# Designing a minibinder against a DUF4326 domain-containing protein

The binder covered a surface of mixed chemistry on its target, a DUF4326 domain-containing protein from Actinomycetes (possibly one domain of it). An arginine-rich loop and a proline-containing loop lay alongside helices bearing alanine, valine and leucine.

Target sequence: MTPARRVQRRRRRGWRKPPGAIIVDRTSRYGNPFTVAAALATGAATTVAEAHQWCRDRYRQWLVGADPRDADVMVVGRTAFDRRWVRAHLHHLRGRTLCCSCPPRLACHADVLADLAERPPATTAGAGHASR

Starting binder sequence: QFSAAFLELLELLERMFRNGAISEEDMRRIMRMFGVDPDELSPEELEDYYDYFEENYEEFMEYARAQQ

Backbone model:
């Protein structure tokens, strides 16, 4: 009924993740390997808002396999992110609130996860141009 | 190397976490980096950005150290 929605993870005393929400930031295997830090450092983006848009779009491209040169596994620091695992576990996100660190105004890879999780599994690779 | 925007962000974040608090001046600088006038942000929106930076600080610093 209600589509998956984002909620911002808080560090405040007493804050708890909403029941049934799923963590999708970089502490999770659903995390985005394309970091805002890299986007700003390389000059791909000039504001934090633009960096978030860039990272969200890059995450979509990586996850759907748009660029055949992309690796299945991306390493950031000591953490590995595997798009094959994410694809296999998108169904767990269907209808769930997704919890990330992004303020509500900023683009987030959680929106990509939510969008793909609501699609039938057989059409994930081809669904990028079929907006309806 | 590093863009000017990224270097400025690192400097502000380092001061914020070294001091355990952020000065009003530094907070206004961060908001301008987001492309927003800090006088137009609600108290809740200001808190959202504080939580964001506190959550993501180590990521920015780790990236910078790995690139030296």

The 68-residue binder met this surface mainly through helix 3, with further contacts from helices 1 and 2 and its N-terminal loop. All structures were computed models, and effects on binding were predicted from them rather than measured. Each mutant was built on, and compared with, the best design so far, called the incumbent.

Mutant 1. The binder was changed by p.Asp51Glu, with no net effect on predicted binding. Asp51, in helix 3, had formed salt bridges with target Arg10 and Arg12. Glutamate, one methylene longer, kept both and leaned against Arg12, while binder Glu47 stopped doing so. This looked like an even exchange, and the starting design remained the incumbent.

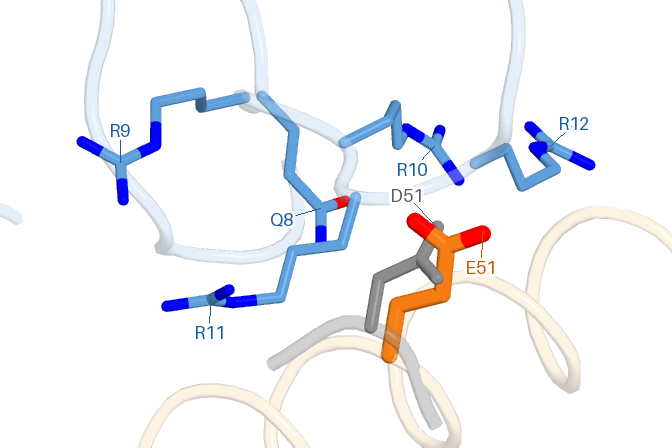
The p.Asp51Glu edit beside target Arg10 and Arg12, with the old side chain gray, the new one orange and target residues blue. The close-ups each come from a single predicted structure, whose polar contacts are dashed; the text goes by what most predictions agree on, which may be fewer bonds.

Mutant 2. Scoring p.Asp51His suggested essentially unchanged binding. Histidine rested against target Arg10 and Arg12 but formed neither salt bridge, and binder Glu47 and Asp48 lost some packing. A negative charge here seemed dispensable in this design, perhaps because contact with the ring compensated. The edit was not kept.

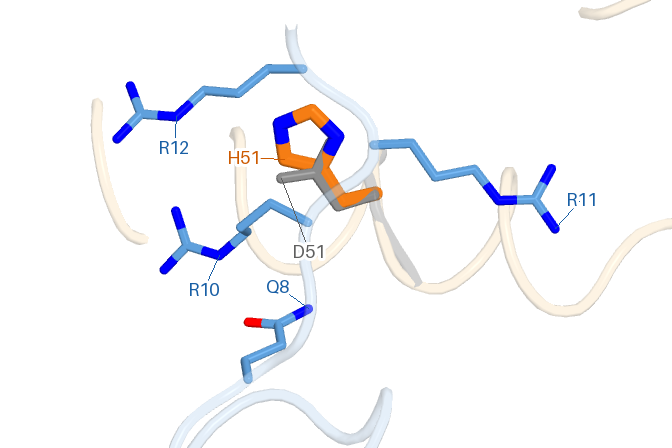
The p.Asp51His edit with target Arg10, Arg11 and Arg12.

Mutant 3. The predicted consequence of p.Tyr63Arg was greatly weakened binding. Late in helix 3, Tyr63 had covered target Ala37, Ala38 and Ala41. The discarded mutant could not be placed reliably, so its contacts were unknown. A flat ring probably suited those small nonpolar residues better than a flexible, charged chain.

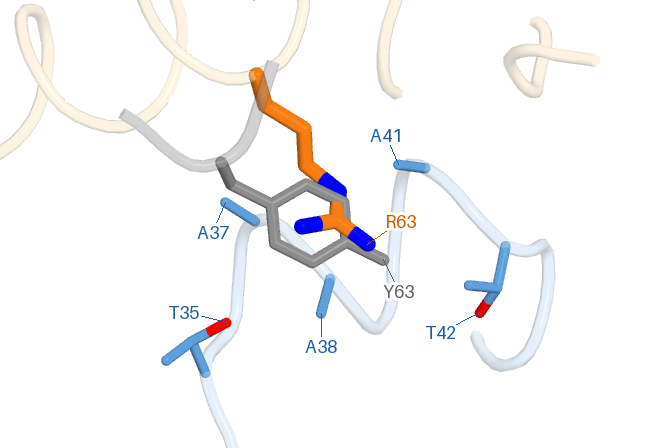
The p.Tyr63Arg edit with target Ala37, Ala38 and Ala41.

Mutant 4. The binder received p.Glu59Thr, and modelled binding stayed about the same. Glu59 in helix 3 had paired with target Arg26, which the shorter, neutral threonine only grazed. That salt bridge apparently added little, as often happens when water competes for both charges. The incumbent stood.

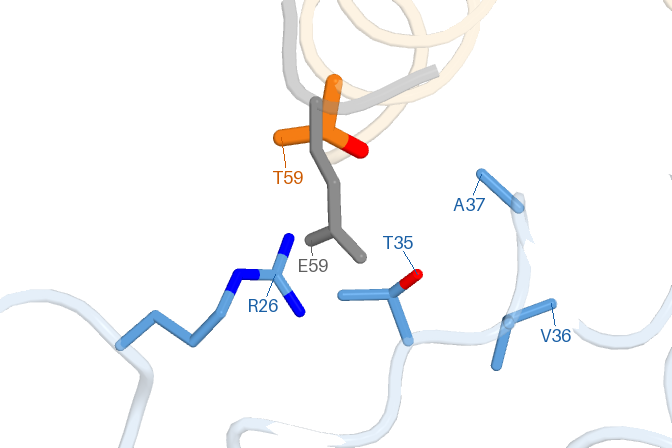
The p.Glu59Thr edit with target Arg26, Thr35, Val36 and Ala37.

Mutant 5. Scoring p.Leu9Phe suggested little change in binding. Leu9 in helix 1 had scarcely reached target Leu40, whereas phenylalanine lay against both Leu40 and Val48. The added nonpolar contact brought no clear benefit, for reasons the contacts did not reveal, and leucine stayed.

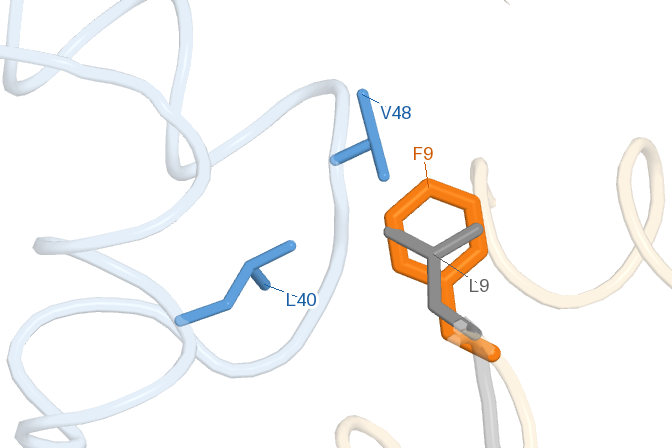
The p.Leu9Phe edit with target Leu40 and Val48.

Mutant 6. The computed consequence of p.Ala5Gln was preserved binding. Both side chains at this helix 1 position merely brushed target Thr46, although binder Phe34 gained contact with target Thr47. The new amide seemed to find no partner on the target, and the edit was dropped.

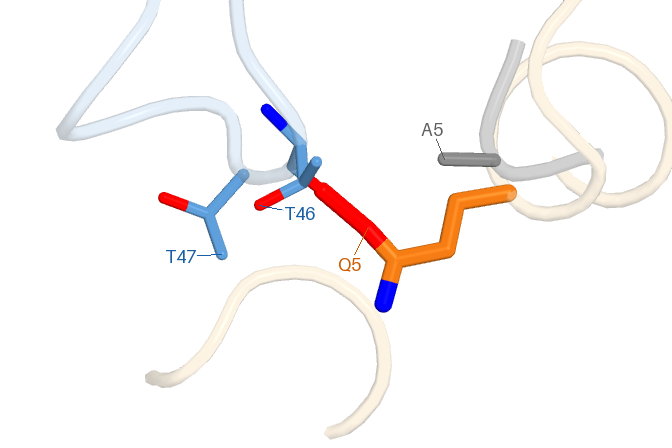
The p.Ala5Gln edit with target Thr46 and Thr47.

Mutant 7. The binder was changed by p.Phe60Ile, and predicted binding was impaired. Phe60 in helix 3 had sat against target Val36 and Ala37, while the mutant gave no trustworthy arrangement. Isoleucine is also hydrophobic, so the ring's reach or shape probably mattered. Phenylalanine was retained.

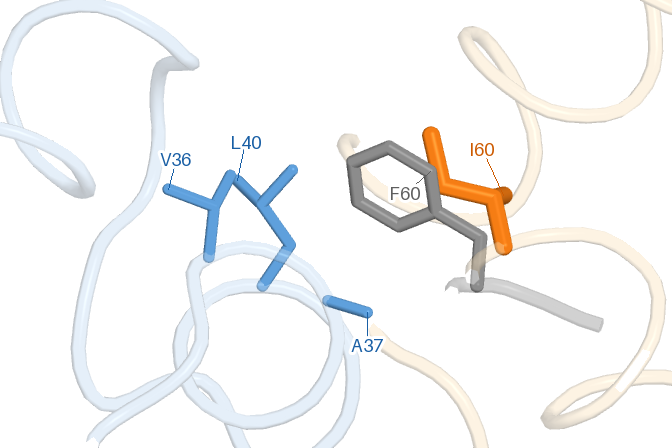
The p.Phe60Ile edit with target Val36, Ala37 and Leu40.

Mutant 8. Scoring p.Tyr52Arg + p.Glu55Gln suggested far poorer binding. In helix 3, Tyr52 had nestled among target Val48, His52 and Pro103 and hydrogen-bonded to that histidine. Binder Glu55 had formed salt bridges with target Arg9 and Arg11, though close to the like-charged Asp25. With two edits and no dependable model of the complex, neither could be blamed alone. Both were discarded.

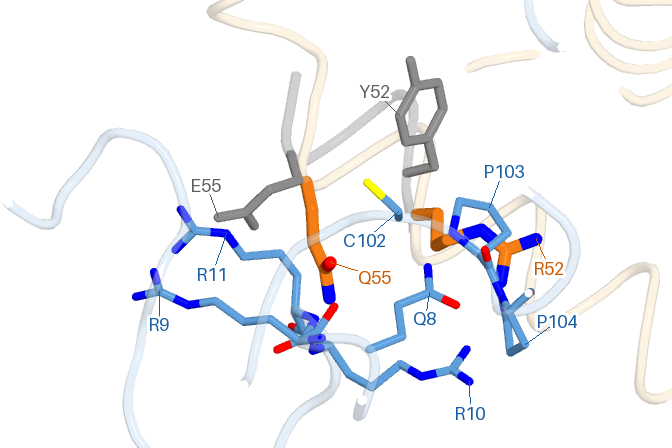
The p.Tyr52Arg + p.Glu55Gln mutant laid onto the earlier design's pose, with target Arg9, Arg11 and Pro103.

Mutant 9. The expected consequence of p.Tyr52Met was much weaker binding, which left the incumbent in place. No reliable placement emerged, but this time the loss of binder Tyr52 was isolated. Methionine, though nonpolar, presumably could not replace a rigid ring against target Val48 and Pro103 together with a hydrogen bond to target His52.

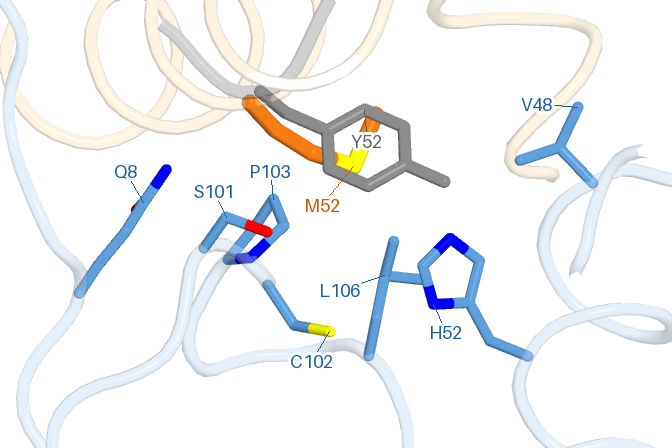
The p.Tyr52Met edit with target Val48, His52 and Pro103.

Mutant 10. The binder was changed by p.Asp48Gln, and a large enhancement of predicted binding followed. In helix 3, glutamine kept aspartate's backbone hydrogen bond with target Gln8 and its contacts with Gln8 and Pro103. It gave up the salt bridge to target Arg10 but reached Pro104. Meanwhile, binder Glu44 paired with Arg10 and binder Asp51 hydrogen-bonded to the backbone of target Arg11, while binder Phe2 and Ser3 lost their contacts around target Ala41. A longer, neutral side chain may have suited the prolines better, with another acid serving the arginine. This mutant became the incumbent.

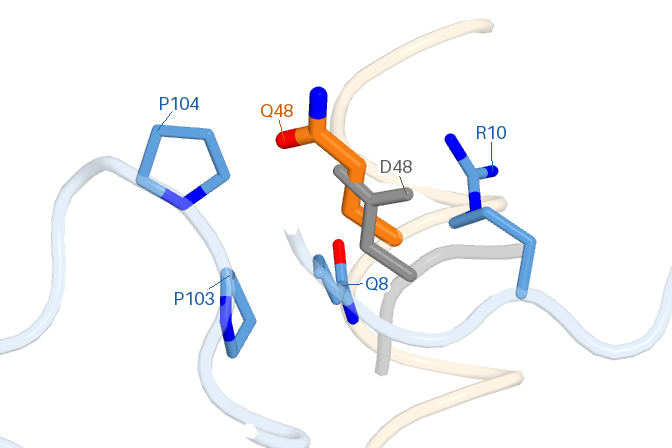
The p.Asp48Gln edit with target Gln8, Arg10, Pro103 and Pro104.

Mutant 11. Scoring p.Gln48His + p.Asp51Glu suggested far poorer binding. Gln48 had touched target Gln8, Pro103 and Pro104, and Asp51 had engaged target Arg10 and Arg11. The new contacts could not be established. The earlier tolerance of glutamate cast suspicion on histidine, but Asp51 had since changed partners, so either edit could have contributed. Neither was kept.

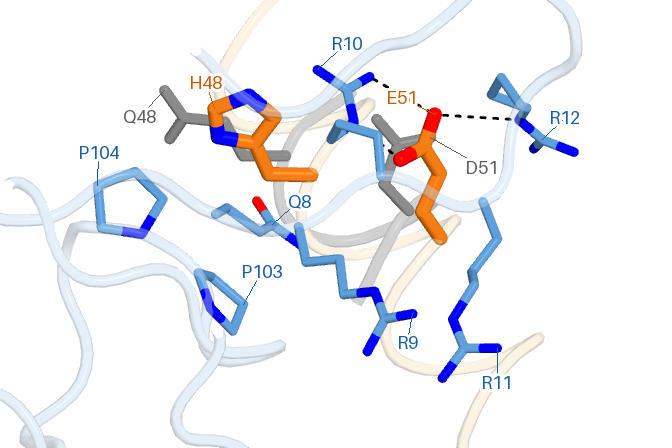
The p.Gln48His + p.Asp51Glu edits with target Gln8, Arg10, Arg11 and Pro104.

Mutant 12. The predicted consequence of p.Met33Asn was weakened binding. Met33 in helix 2 had made no consistent target contact, and asparagine only skimmed target Thr47 and Val48. Binder Phe2 and Ser3 regained their contacts, but binder Glu59 lost hydrogen bonds to the backbone of target Val36 and Ala37. That trade may have been unfavorable, and the incumbent stood.

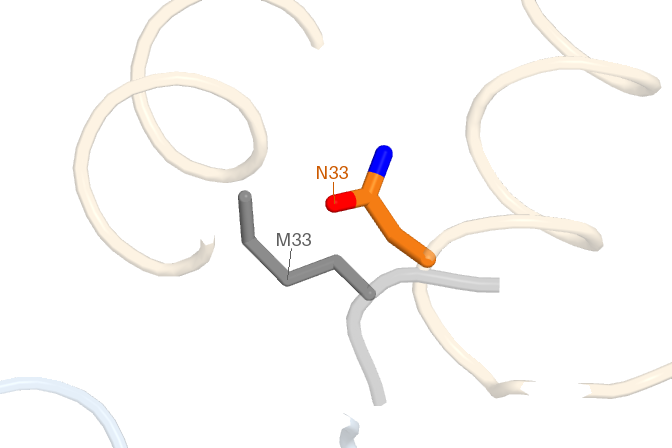
The p.Met33Asn edit, with the old binder laid onto the new pose and no target residue close enough to draw.

Mutant 13. The binder received p.Met16Val, and modelled binding was impaired. Neither residue at this helix 1 position touched the target consistently. Binder Phe2 and Phe6 gained packing, while Glu59 again lost its hold on target Val36 and Ala37. Valine, smaller and less suited to helices, may have acted indirectly through the binder's fold. Methionine stayed.

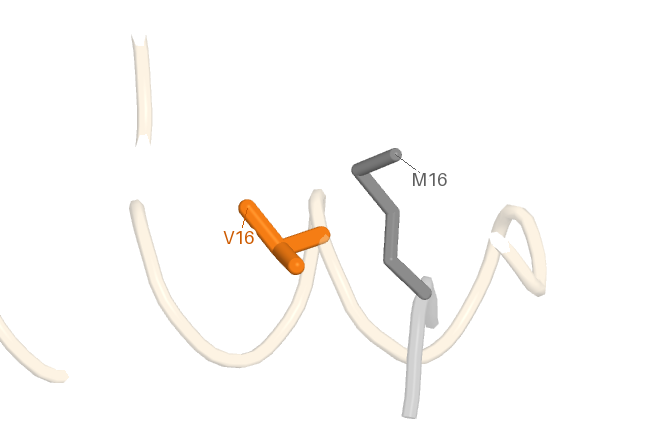
The p.Met16Val edit, with no target residue near enough to show.

Mutant 14. Scoring p.Glu54Asp suggested poorer binding. The shorter acid in helix 3 kept the salt bridge to target Arg11 and even added packing there, so its own contacts did not explain the loss. One possible cost was that binder Glu55 now lay near the like charge of target Asp25. The edit was dropped.

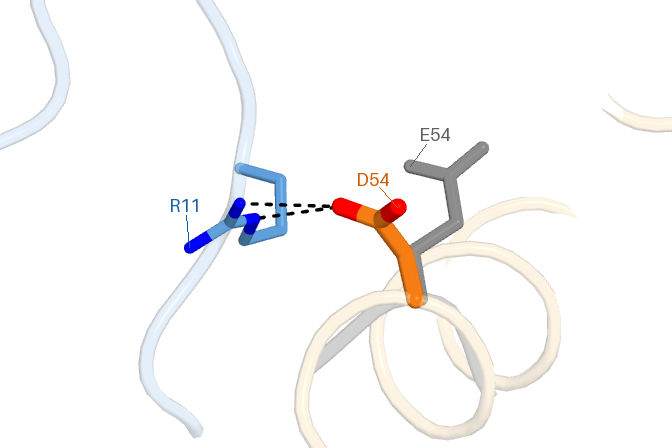
The p.Glu54Asp edit with target Arg11.

Mutant 15. The computed consequence of p.Tyr52Asn was greatly weakened binding. The incumbent's Tyr52 had contacted target Val48, His52, Pro103 and Leu106. Asparagine only brushed target Gln8 and Ser101, and the binder shifted on the surface. As with arginine and methionine, the likely problem was the missing ring and its hydrogen bond. Tyrosine was retained.

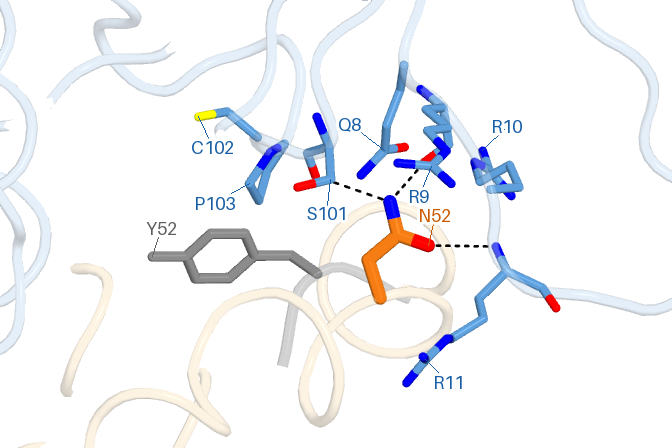
The p.Tyr52Asn edit with target Gln8, Ser101 and Pro103.

Mutant 16. The binder was changed by p.Phe34Ala, and predicted binding was enhanced. Phe34 in helix 2 had leaned on target Leu40 and shared a backbone-to-backbone hydrogen bond with target Val48. Alanine's backbone bonded to target Ala49 instead. Binder Phe2 and Ser3 recovered their contacts as Glu59 lost its backbone partners. Since that same trade had accompanied a loss in mutant 12, the gain perhaps came from helix 2 settling differently without the bulky ring. This became the incumbent, carrying Gln48 and Ala34.

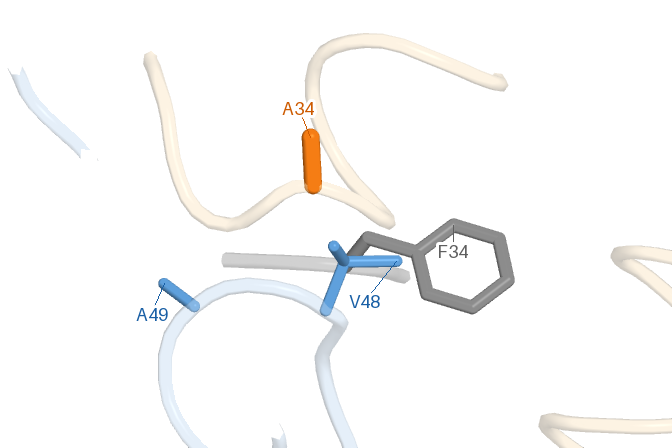
The p.Phe34Ala edit with target Val48 and Ala49, the old binder laid onto the new pose.

Mutant 17. Scoring p.Ser3Trp suggested poorer binding. In the N-terminal loop, Ser3 had hydrogen-bonded to the backbone of target Leu40 and Ala41, whereas tryptophan simply rested on Ala41. New contacts from binder Phe2 and Glu40 apparently did not make up for those bonds, and serine stayed.

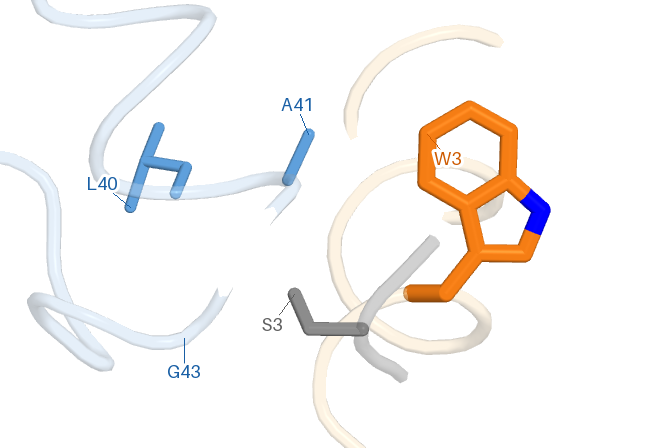
The p.Ser3Trp edit with target Leu40, Ala41 and Gly43.

Mutant 18. The predicted consequence of p.Met33Asn + p.Asn56Leu was strengthened binding. Met33 by now shared a backbone hydrogen bond with target Val48. Asparagine kept it, touched target Thr47 and added bonds to the backbone of Val48 and Ala49. In helix 3, Leu56 exchanged asparagine's hydrogen bond to target Ser101 for nonpolar contact with target Val36. Binder Leu9 and Ala34 gained packing, while Phe2 and Gln48 lost some and Ala34 lost its backbone bond. Although p.Met33Asn had fared worse alone, that was before p.Phe34Ala, so neither edit could take sole credit. Both were kept.

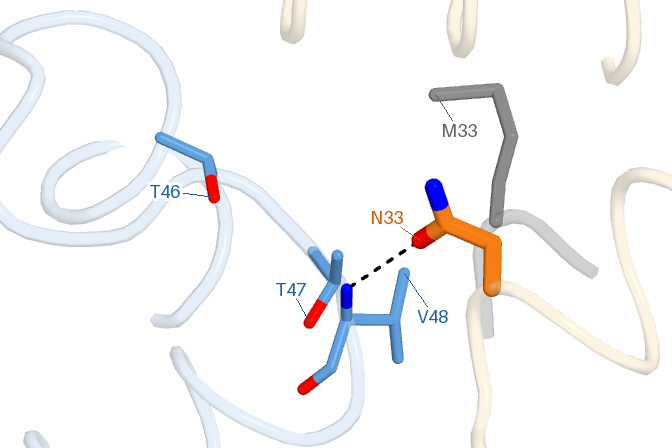
The p.Met33Asn edit with target Thr46, Thr47 and Val48.

The best design combined p.Met33Asn + p.Phe34Ala + p.Asp48Gln + p.Asn56Leu. Its interface was modelled with confidence, and its predicted binding was far better than that of the starting design.

Final binder sequence: QFSAAFLELLELLERMFRNGAISEEDMRRIMRNAGVDPDELSPEELEQYYDYFEELYEEFMEYARAQQ

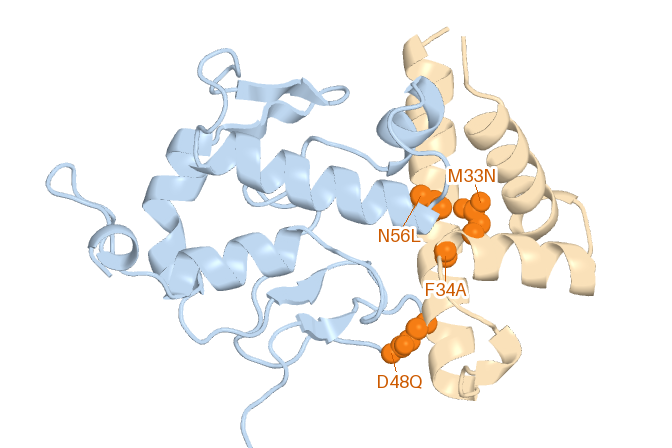
The final complex, with the target pale blue, the binder pale orange and side chains that differ from the start as orange spheres.

For this target, the predictions favored a binder with aromatic residues along helix 3: Tyr52 among target Val48, His52, Pro103 and Leu106, and Phe60 and Tyr63 on the nonpolar patch around target Ala37. They preferred neutral glutamine at binder position 48, a small alanine at 34 and a hydrogen-bonding serine at 3. In that setting they also favored Asn33 against the target backbone together with nonpolar Leu56. Acidic side chains faced the target's arginines, although the salt bridges from positions 51 and 59 were individually dispensable in the starting design. The predictions argued against replacing those aromatics with non-aromatic residues, shortening Glu54, putting a bulky ring at position 3, or assuming that a residue away from the interface, such as Met16, was free to change.